Designing a minibinder for a DUF5615 domain-containing protein

The site on this protein from the Bacteroidota/Chlorobiota group poses a mixed chemical problem. A strand offers backbone groups for hydrogen bonding, while nearby helices set greasy leucines among acidic and basic side chains. A binder has to cover the nonpolar surface without leaving charged or polar groups stranded.

Target sequence: MRFLIDANLPFKLAQTLKNKGYDVIHTDDLPNKERTTDKEIRKIAIDQNYTIISKDSDFLDSHLLQRIPTKLLFVATGNIINKDLIDLFNKNFEAINKLFDSYDLIELNNKQIIGHEK

Starting binder, 76 residues: QIKFAGSNPGYRLRAIILALIFKRFRKDGASDEVKAEMRAEVRRIAAENPEFSEAEIDRLLDRVVEMIEELREAQQ

Backbone model:
Amino acid sequence: MRFLIDANLPFKLAQTLKNKGYDVIHTDDLPNKERTTDKEIRKIAIDQNYTIISKDSDFLDSHLLQRIPTKLLFVATGNIINKDLIDLFNKNFEAINKLFDSYDLIELNNKQIIGHEK
Amino acid sequence: QIKFAGSNPGYRLRAIILALIFKRFRKDGASDEVKAEMRAEVRRIAAENPEFSEAEIDRLLDRVVEMIEELREAQQ
């Protein structure tokens, strides 16, 4: 499973997940970097089979209405420091990755992982 | 703590709201009058959900216009 991390999440998060053996890129790995539009990110995700990881409700809305992206990890942690965000992913990402076998929309918040059915 | 759960009710309501706006705008377009009617309808549907402020409702209306335009462009 391939993951694309949106620009409003840290580049270091992508590196951390790569070091654990996951196929992960960040928008900073793309030609336009942080200037990459949400429309471009959605197109890349559909064309190249990326699961999007983002805090941005615009991806949630297009997933809910159109299933674009097909799979989304919605990060609903609010404002936490990068260290705590990365710790949360280190603890939970293996479980999240397995959950995508059964769910297309997964939420990660400060308390729990939630698989959302239609 | 890690917990697996069923659907979040807020996202189900959000999906319903998005679909209602989408259906109306595809049928009647997104004139100021149609937007005002949909804003009132969404406000009623979401009355007990503080997540759907007036500003969030306006954002959802604009978001659906964008999604319709993106769909039309993808068909070309």
């Amino acid at each position: 499973m391939r993951f694309l991390i949106d620009a409003n999440l840290p580049f270091k998060l992508a590196q951390t997940l790569k070091n654990k053996g996951y196929d992960v890129i960040h928008t900073d790995d793309l030609p336009n970097k942080e200037r990459t539009t949400d429309k471009e990110i959605r197109k890349i995700a559909i064309d190249q089979n990326y699961t999007i990881i983002s805090k941005d409700s615009d991806f949630l809305d297009s997933h809910l209405l159109q299933r674009i992206p097909t799979k989304l990890l919605f990060v609903a942690t609010g404002n936490i420091i990068n260290k705590d965000l990365i710790d949360l992913f280190n603890k939970n990402f293996e479980a999240i990755n397995k959950l995508f076998d059964s769910y297309d929309l997964i939420e990660l918040n400060n308390k729990q992982i939630i698989g959302h059915e239609k | 703590q890690i917990k697996f759960a069923g659907s979040n009710p807020g996202y189900r309501l959000r999906a319903i709201i998005l679909a209602l706006i989408f259906k109306r705008f595809r049928k009647d377009g997104a004139s100021d009058e149609v937007k005002a009617e949909m804003r009132a309808e969404v406000r009623r549907i979401a009355a007990e959900n503080p997540e759907f402020s007036e500003a969030e409702i306006d954002r959802l209306l604009d978001r659906v216009v964008e999604m319709i335009e993106e769909l039309r462009e993808a068909q070309q």

All structures and binding outcomes here come from computer prediction, and none has been measured. Each round makes changes to the binder and compares the result with the parent sequence, the best design up to that point.

1. Is p.Asn8Gln tolerated without loss of affinity? Yes, and predicted affinity even improves. In the binder's N-terminal loop, Asn8 touches and hydrogen-bonds to target His116. Gln8 instead lies against target Ile114 and pairs its backbone with Gly115 and Glu117, while binder Phe4 and Ala5 gain contacts. The longer side chain probably lets the loop settle along the target's strand. Gln8 joins the parent sequence.

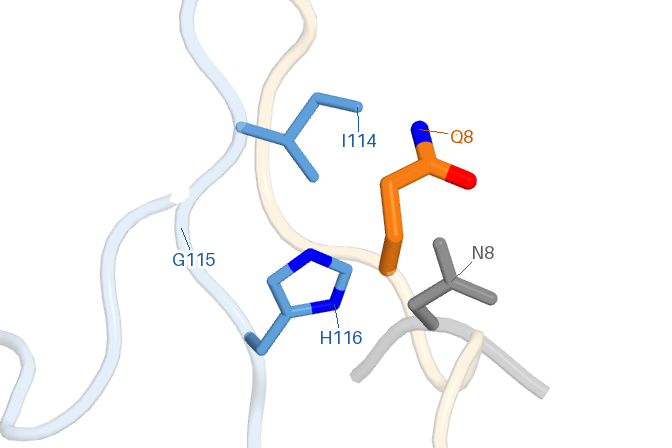
p.Asn8Gln near target Ile114, Gly115 and His116, with the old binder laid onto the new pose; in close-ups the old side chain is gray, the new one orange and the target's residues blue. Only one of the repeated predictions is pictured each time, with dashes for its possible hydrogen bonds; the description keeps to bonds found in a majority of the models.

2. Would p.Arg14Met hurt how this binder sticks to the target? Yes, it is predicted to hurt badly. Arg14, in the binder's first helix, forms a salt bridge with target Asp61 and rests on Leu64. Methionine keeps only the leucine contact. Binder Arg59 picks up a bridge to Asp61, apparently a poor substitute, and the loop loses some contacts. Arg14 stays.

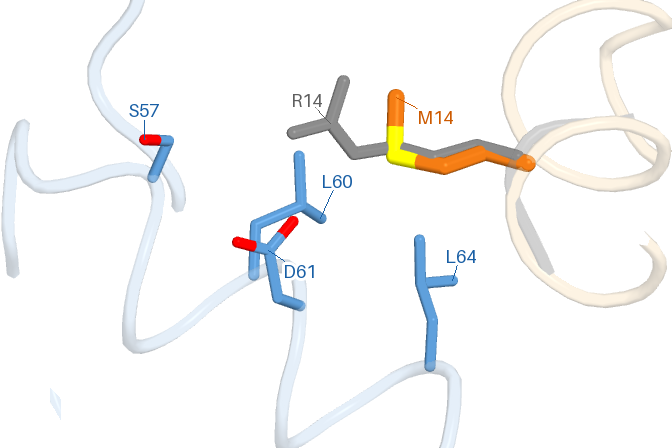
p.Arg14Met with target Ser57, Leu60, Asp61 and Leu64.

3. Would p.Leu18Ser strengthen how the binder grips the target? No, the predicted grip is far weaker. Leu18, a helical turn beyond Arg14, covers target Asp61, Leu64 and Leu65. The serine variant cannot be placed reliably on the target, so its contacts are unknown. A small polar group likely leaves the leucine patch uncovered. Leu18 stays.

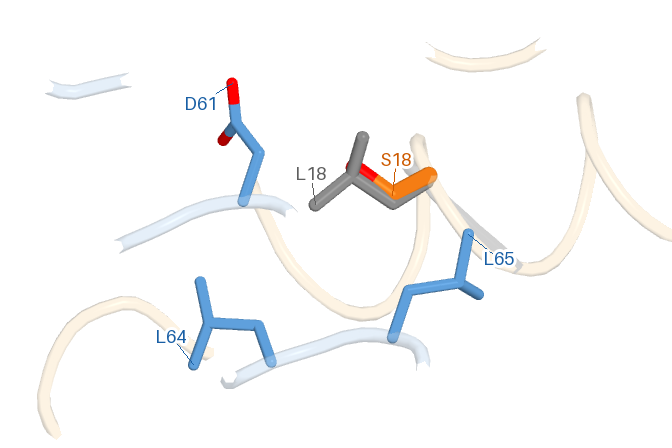
p.Leu18Ser with target Asp61, Leu64 and Leu65.

4. Is p.Met67Leu tolerated without loss of affinity? Yes, and computed affinity rises. In the binder's third helix, Met67 touches target Ser62 and Leu65, whereas leucine touches only Ser62. Binder Arg63 also trades a hydrogen bond to the backbone of target Asp58 for contact with Asp61. These contacts do not explain the gain. Leu67 is carried forward.

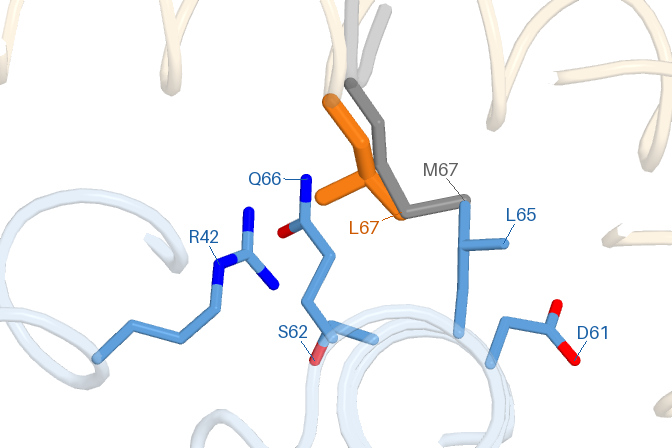
p.Met67Leu with target Arg42, Asp61, Ser62, Leu65 and Gln66.

5. Would p.Leu13Lys hurt binding? Yes, the model predicts a large loss. Neither side chain at this first-helix position makes lasting contact with the target, and binder Arg14 even gains a contact with target Leu60. The interface offers no explanation, though a charge here might disturb the binder's own packing. Leu13 stays.

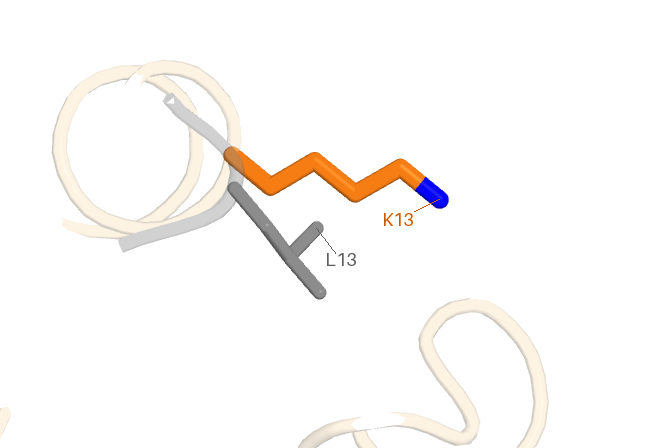
p.Leu13Lys, with no target residue close enough to be drawn.

6. Would p.Ser7His/p.Gln8Met/p.Leu60Phe strengthen the grip? No, it is expected to weaken sharply. Binder Ser7 touches target Tyr103 and hydrogen-bonds to Glu117, but histidine finds no stable partner. Met8 rests on target His116 and lacks the backbone pairing of Gln8. Binder position 60, in the third helix, only grazes target Asp61 either way. Lost loop bonds are a plausible cause, although no single change can be blamed. All three are dropped.

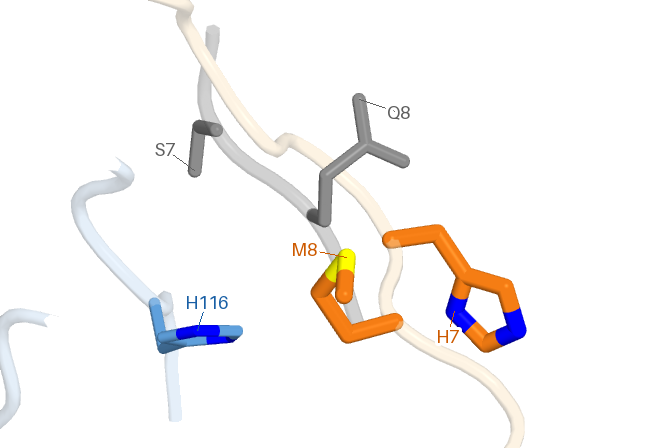
p.Gln8Met and p.Ser7His near target His116, with the old binder laid onto the new pose.

7. Is p.Ile2Val/p.Arg12Gln/p.Ala19Asp tolerated without loss of affinity? Yes, predicted affinity is about unchanged. Near the binder's N terminus, Ile2 nestles among target Leu88, Asn92, Leu108, Lys111, Gln112 and Ile113. The shorter valine keeps the last three and makes a backbone hydrogen bond to Asn92, which may be enough. Binder positions 12 and 19, in the first helix, merely brush target Lys118 and Leu65 respectively, before and after. The parent sequence stands.

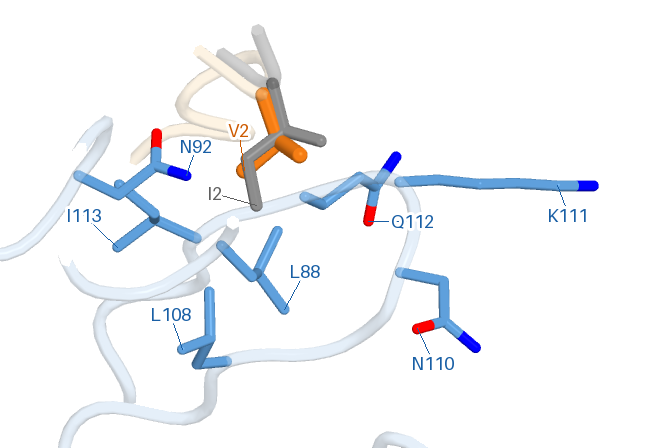
p.Ile2Val with target Leu88, Asn92, Leu108 and Asn110 to Ile113.

8. Would p.Gly6Ala hurt how the binder sticks? No, the prediction shows no real effect. Gly6, in the binder's loop, skims target Ile113 to Gly115, and alanine skims Tyr103 and Gly115. Binder Ala5 loses contact with target Gln112. There seems to be room for a methyl group but no reward for it, and Gly6 stays.

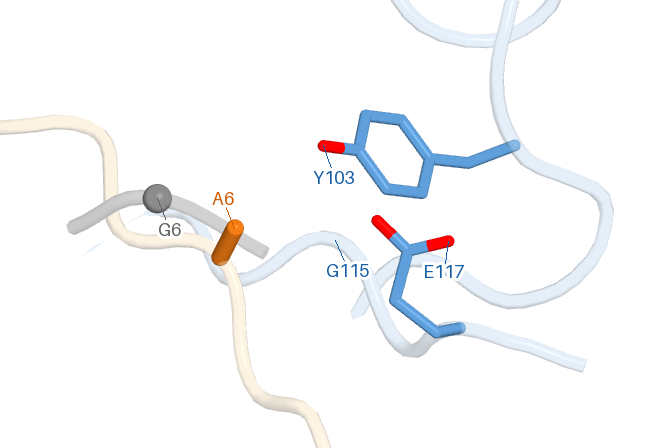
p.Gly6Ala with target Tyr103, Gly115 and Glu117.

9. Would p.Arg63Asn strengthen the grip? No, modeled binding stays roughly where it was. Arg63, in the binder's third helix, lies against target Asp58 and Asp61 and forms a salt bridge with Asp58. Asparagine still touches Asp58 and hydrogen-bonds to Asp61, which suggests that this salt bridge is replaceable. The change is not kept.

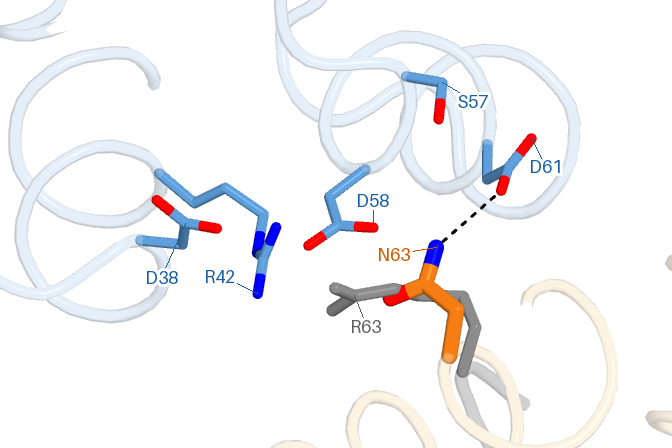
p.Arg63Asn with target Asp38, Arg42, Ser57, Asp58 and Asp61.

10. Is p.Ile2Gln/p.Ser7Phe/p.Leu18Asn tolerated without loss of affinity? No, much of the predicted affinity is lost. Binder Gln2 adds hydrogen bonds but loses target Leu108. Phe7 leans on target His116 and Glu117 without serine's hydrogen bond, and binder Gln8 loses its backbone pairing. Asn18 hydrogen-bonds to target Asp61 but abandons Leu64 and Leu65. That fits round 3, though the three effects cannot be separated. None is kept.

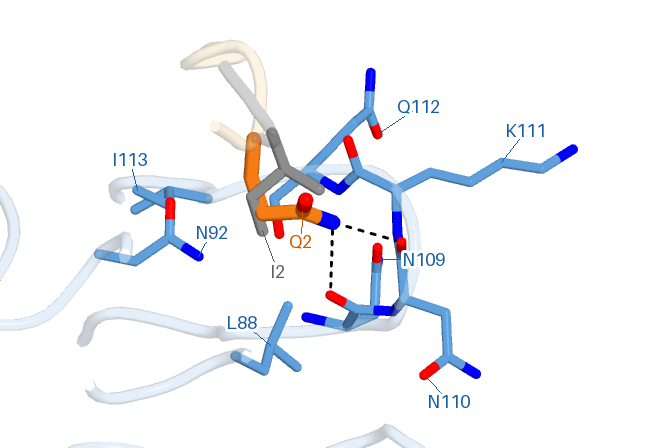
p.Ile2Gln with target Leu88, Asn92 and Asn109 to Ile113.

11. Would p.Leu71Tyr hurt binding? No, it is predicted to make little difference. Both side chains, late in the binder's third helix, only just reach target Gln66, so the ring seems to find nothing more to hold. Leu71 stays.

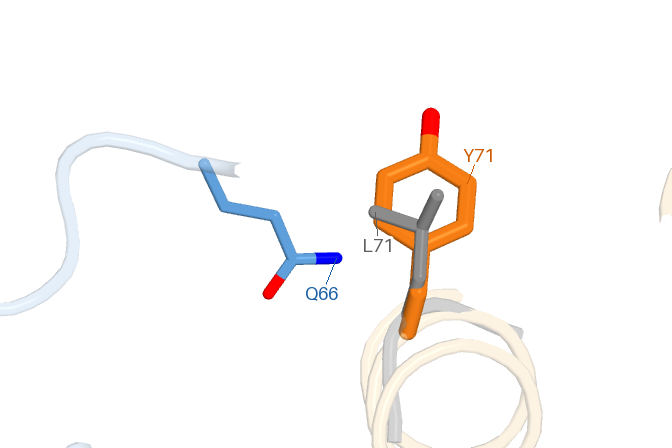
p.Leu71Tyr with target Gln66.

12. Would p.Lys3Thr strengthen the grip? No, computed binding hardly moves. This binder loop residue hydrogen-bonds to target Ile113 backbone to backbone, which threonine does just as lysine does. The side chain appears to matter little, and Lys3 stays.

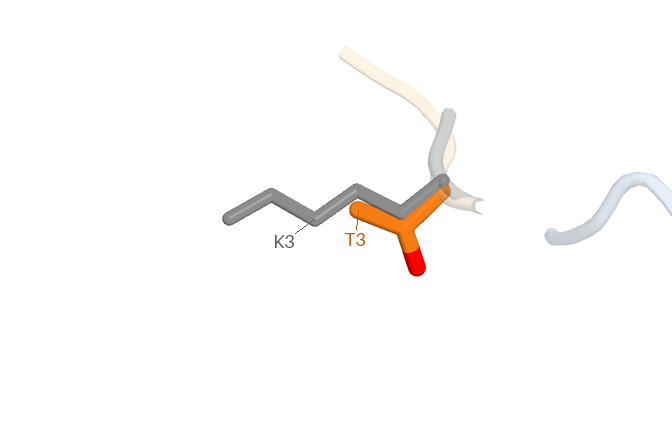
p.Lys3Thr, with no target residue close enough to be drawn.

13. Is p.Ala19Ser/p.Arg63Phe/p.Leu67Tyr tolerated without loss of affinity? Yes, and predicted affinity improves. Binder Phe63 gives up the salt bridge but spreads over target Asp58, Asp61 and Ser62. Where Leu67 touches only target Ser62, Tyr67 also reaches Arg42, Leu65 and Gln66, hydrogen-bonding to the last. Ser19, like alanine, scarcely meets target Leu65. Broader coverage by the rings may explain the gain, but the credit belongs to the set, and all three enter the parent sequence.

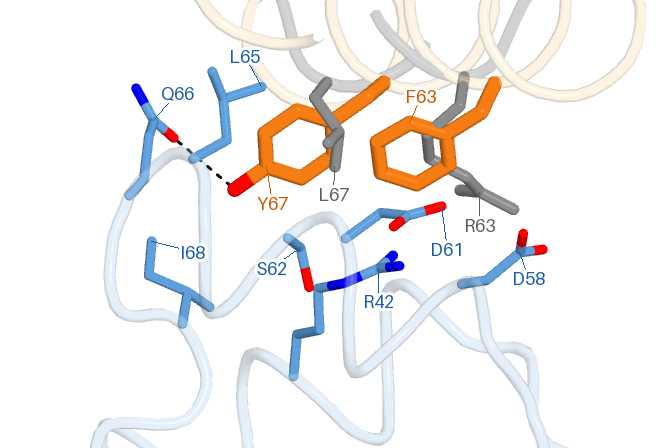
p.Leu67Tyr and p.Arg63Phe with target Arg42, Asp58, Asp61, Ser62, Leu65, Gln66 and Ile68.

14. Would p.Phe63Lys hurt how the binder sticks? Yes, it is predicted to hurt a great deal. Lysine restores a salt bridge to target Asp58 and still touches Asp61 and Ser62, but it brings a positive charge near target Arg42. Binder Tyr67 also loses Arg42 and Ser62. Repulsion may contribute, and the two rings may support each other. As in round 9, the bridge seems to be worth little. Phe63 stays.

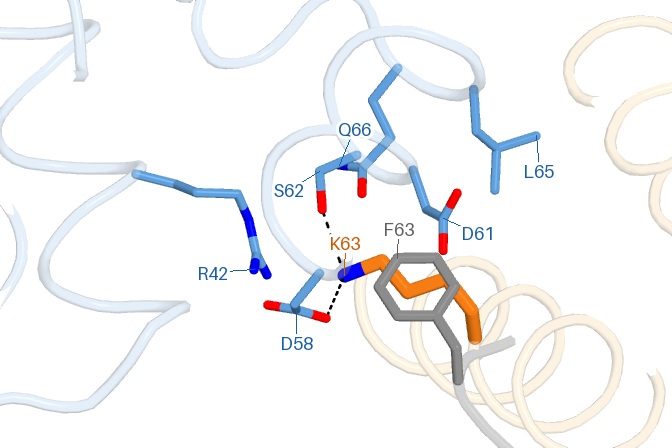
p.Phe63Lys with target Arg42, Asp58, Asp61, Ser62, Leu65 and Gln66.

15. Would p.Gln8Asn/p.Leu60Glu/p.Glu73Arg strengthen the grip? No, the modeled grip weakens greatly. Binder Asn8 loses the backbone pairing and only grazes target Glu117. Glu60 loses leucine's faint contact with target Asp61. In the third helix, Arg73 forfeits the salt bridge between binder Glu73 and target Lys39. The loss at position 8 agrees with round 1, but either charge change could also contribute. All are dropped.

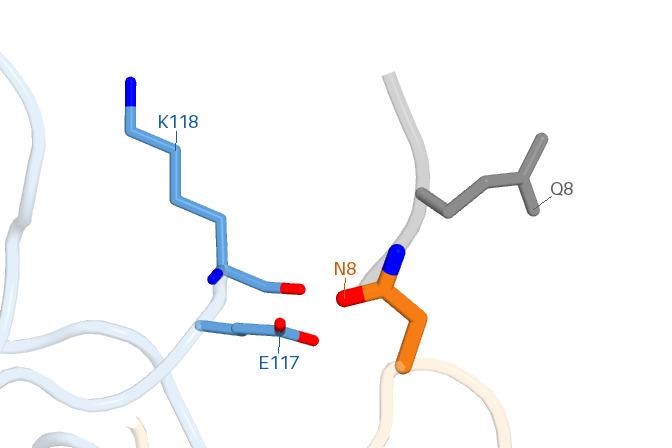
p.Gln8Asn near target Glu117 and Lys118, with the old binder laid onto the new pose.

16. Is p.Ile2Tyr/p.Arg14Ile/p.Ser19Phe tolerated without loss of affinity? No, predicted affinity falls steeply. No trustworthy bound structure emerges, so the new contacts are unknown. Binder Ile14 cannot make arginine's bridge to target Asp61, echoing round 2. Tyr2 might crowd the space near target Leu88 and Leu108, and Phe19 adds bulk beside target Leu65. The cause remains unresolved, and the parent sequence stands.

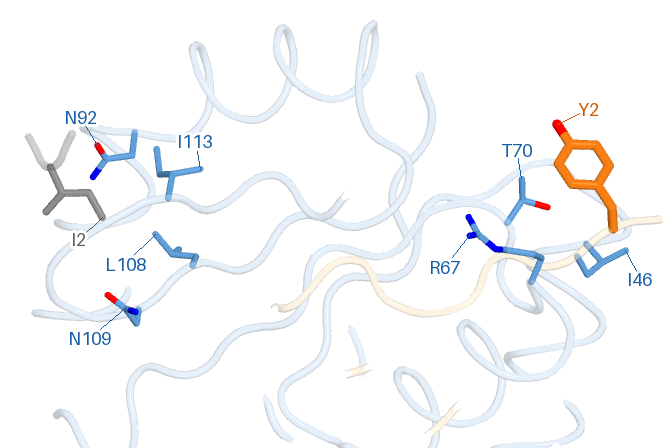
p.Ile2Tyr, with the variant laid onto the earlier design's pose, near target Ile46, Arg67, Thr70, Asn92, Leu108, Asn109 and Ile113.

The best design comes from round 13 and differs from the start by p.Asn8Gln/p.Ala19Ser/p.Arg63Phe/p.Met67Tyr. It is predicted to bind far better than the starting binder, and its interface is modeled with confidence.

Final binder: QIKFAGSQPGYRLRAIILSLIFKRFRKDGASDEVKAEMRAEVRRIAAENPEFSEAEIDRLLDFVVEYIEELREAQQ

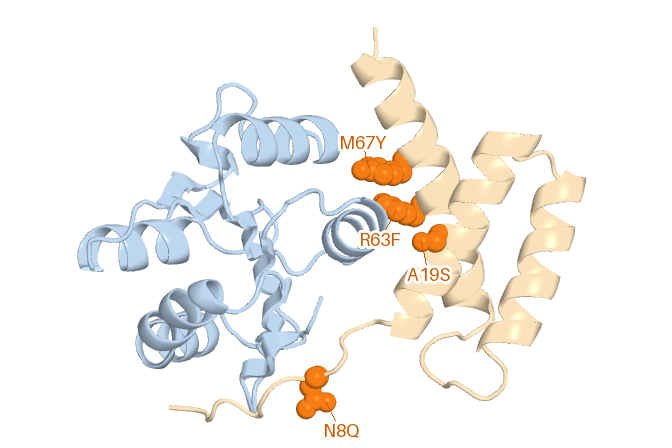
The whole final complex, with the target pale blue, the binder pale orange and side chains that differ from the start as orange spheres.

The predictions favor a binder loop that pairs its backbone with target Ile113, Gly115 and Glu117, with glutamine at position 8. The best design also has a modest aliphatic side chain at 2 and a small hydrogen-bonding serine at 7, although these are tested only in combination. In the first helix, the predictions favor arginine at 14 for target Asp61 and leucine at 18 for target Leu64 and Leu65. In the third helix, they favor Phe63 and Tyr67 together over the surface from target Asp58 to Gln66. Binder Glu70 and Glu73 meet target Arg42 and Lys39, but neither is tested alone.

Binder positions 3, 6 and 71 accept the substitutions tried, with no predicted gain. The predictions argue against removing the charge at 14, putting a small polar residue at 18, placing lysine at 13 or 63, and making changes that pull the loop away from the target's strand.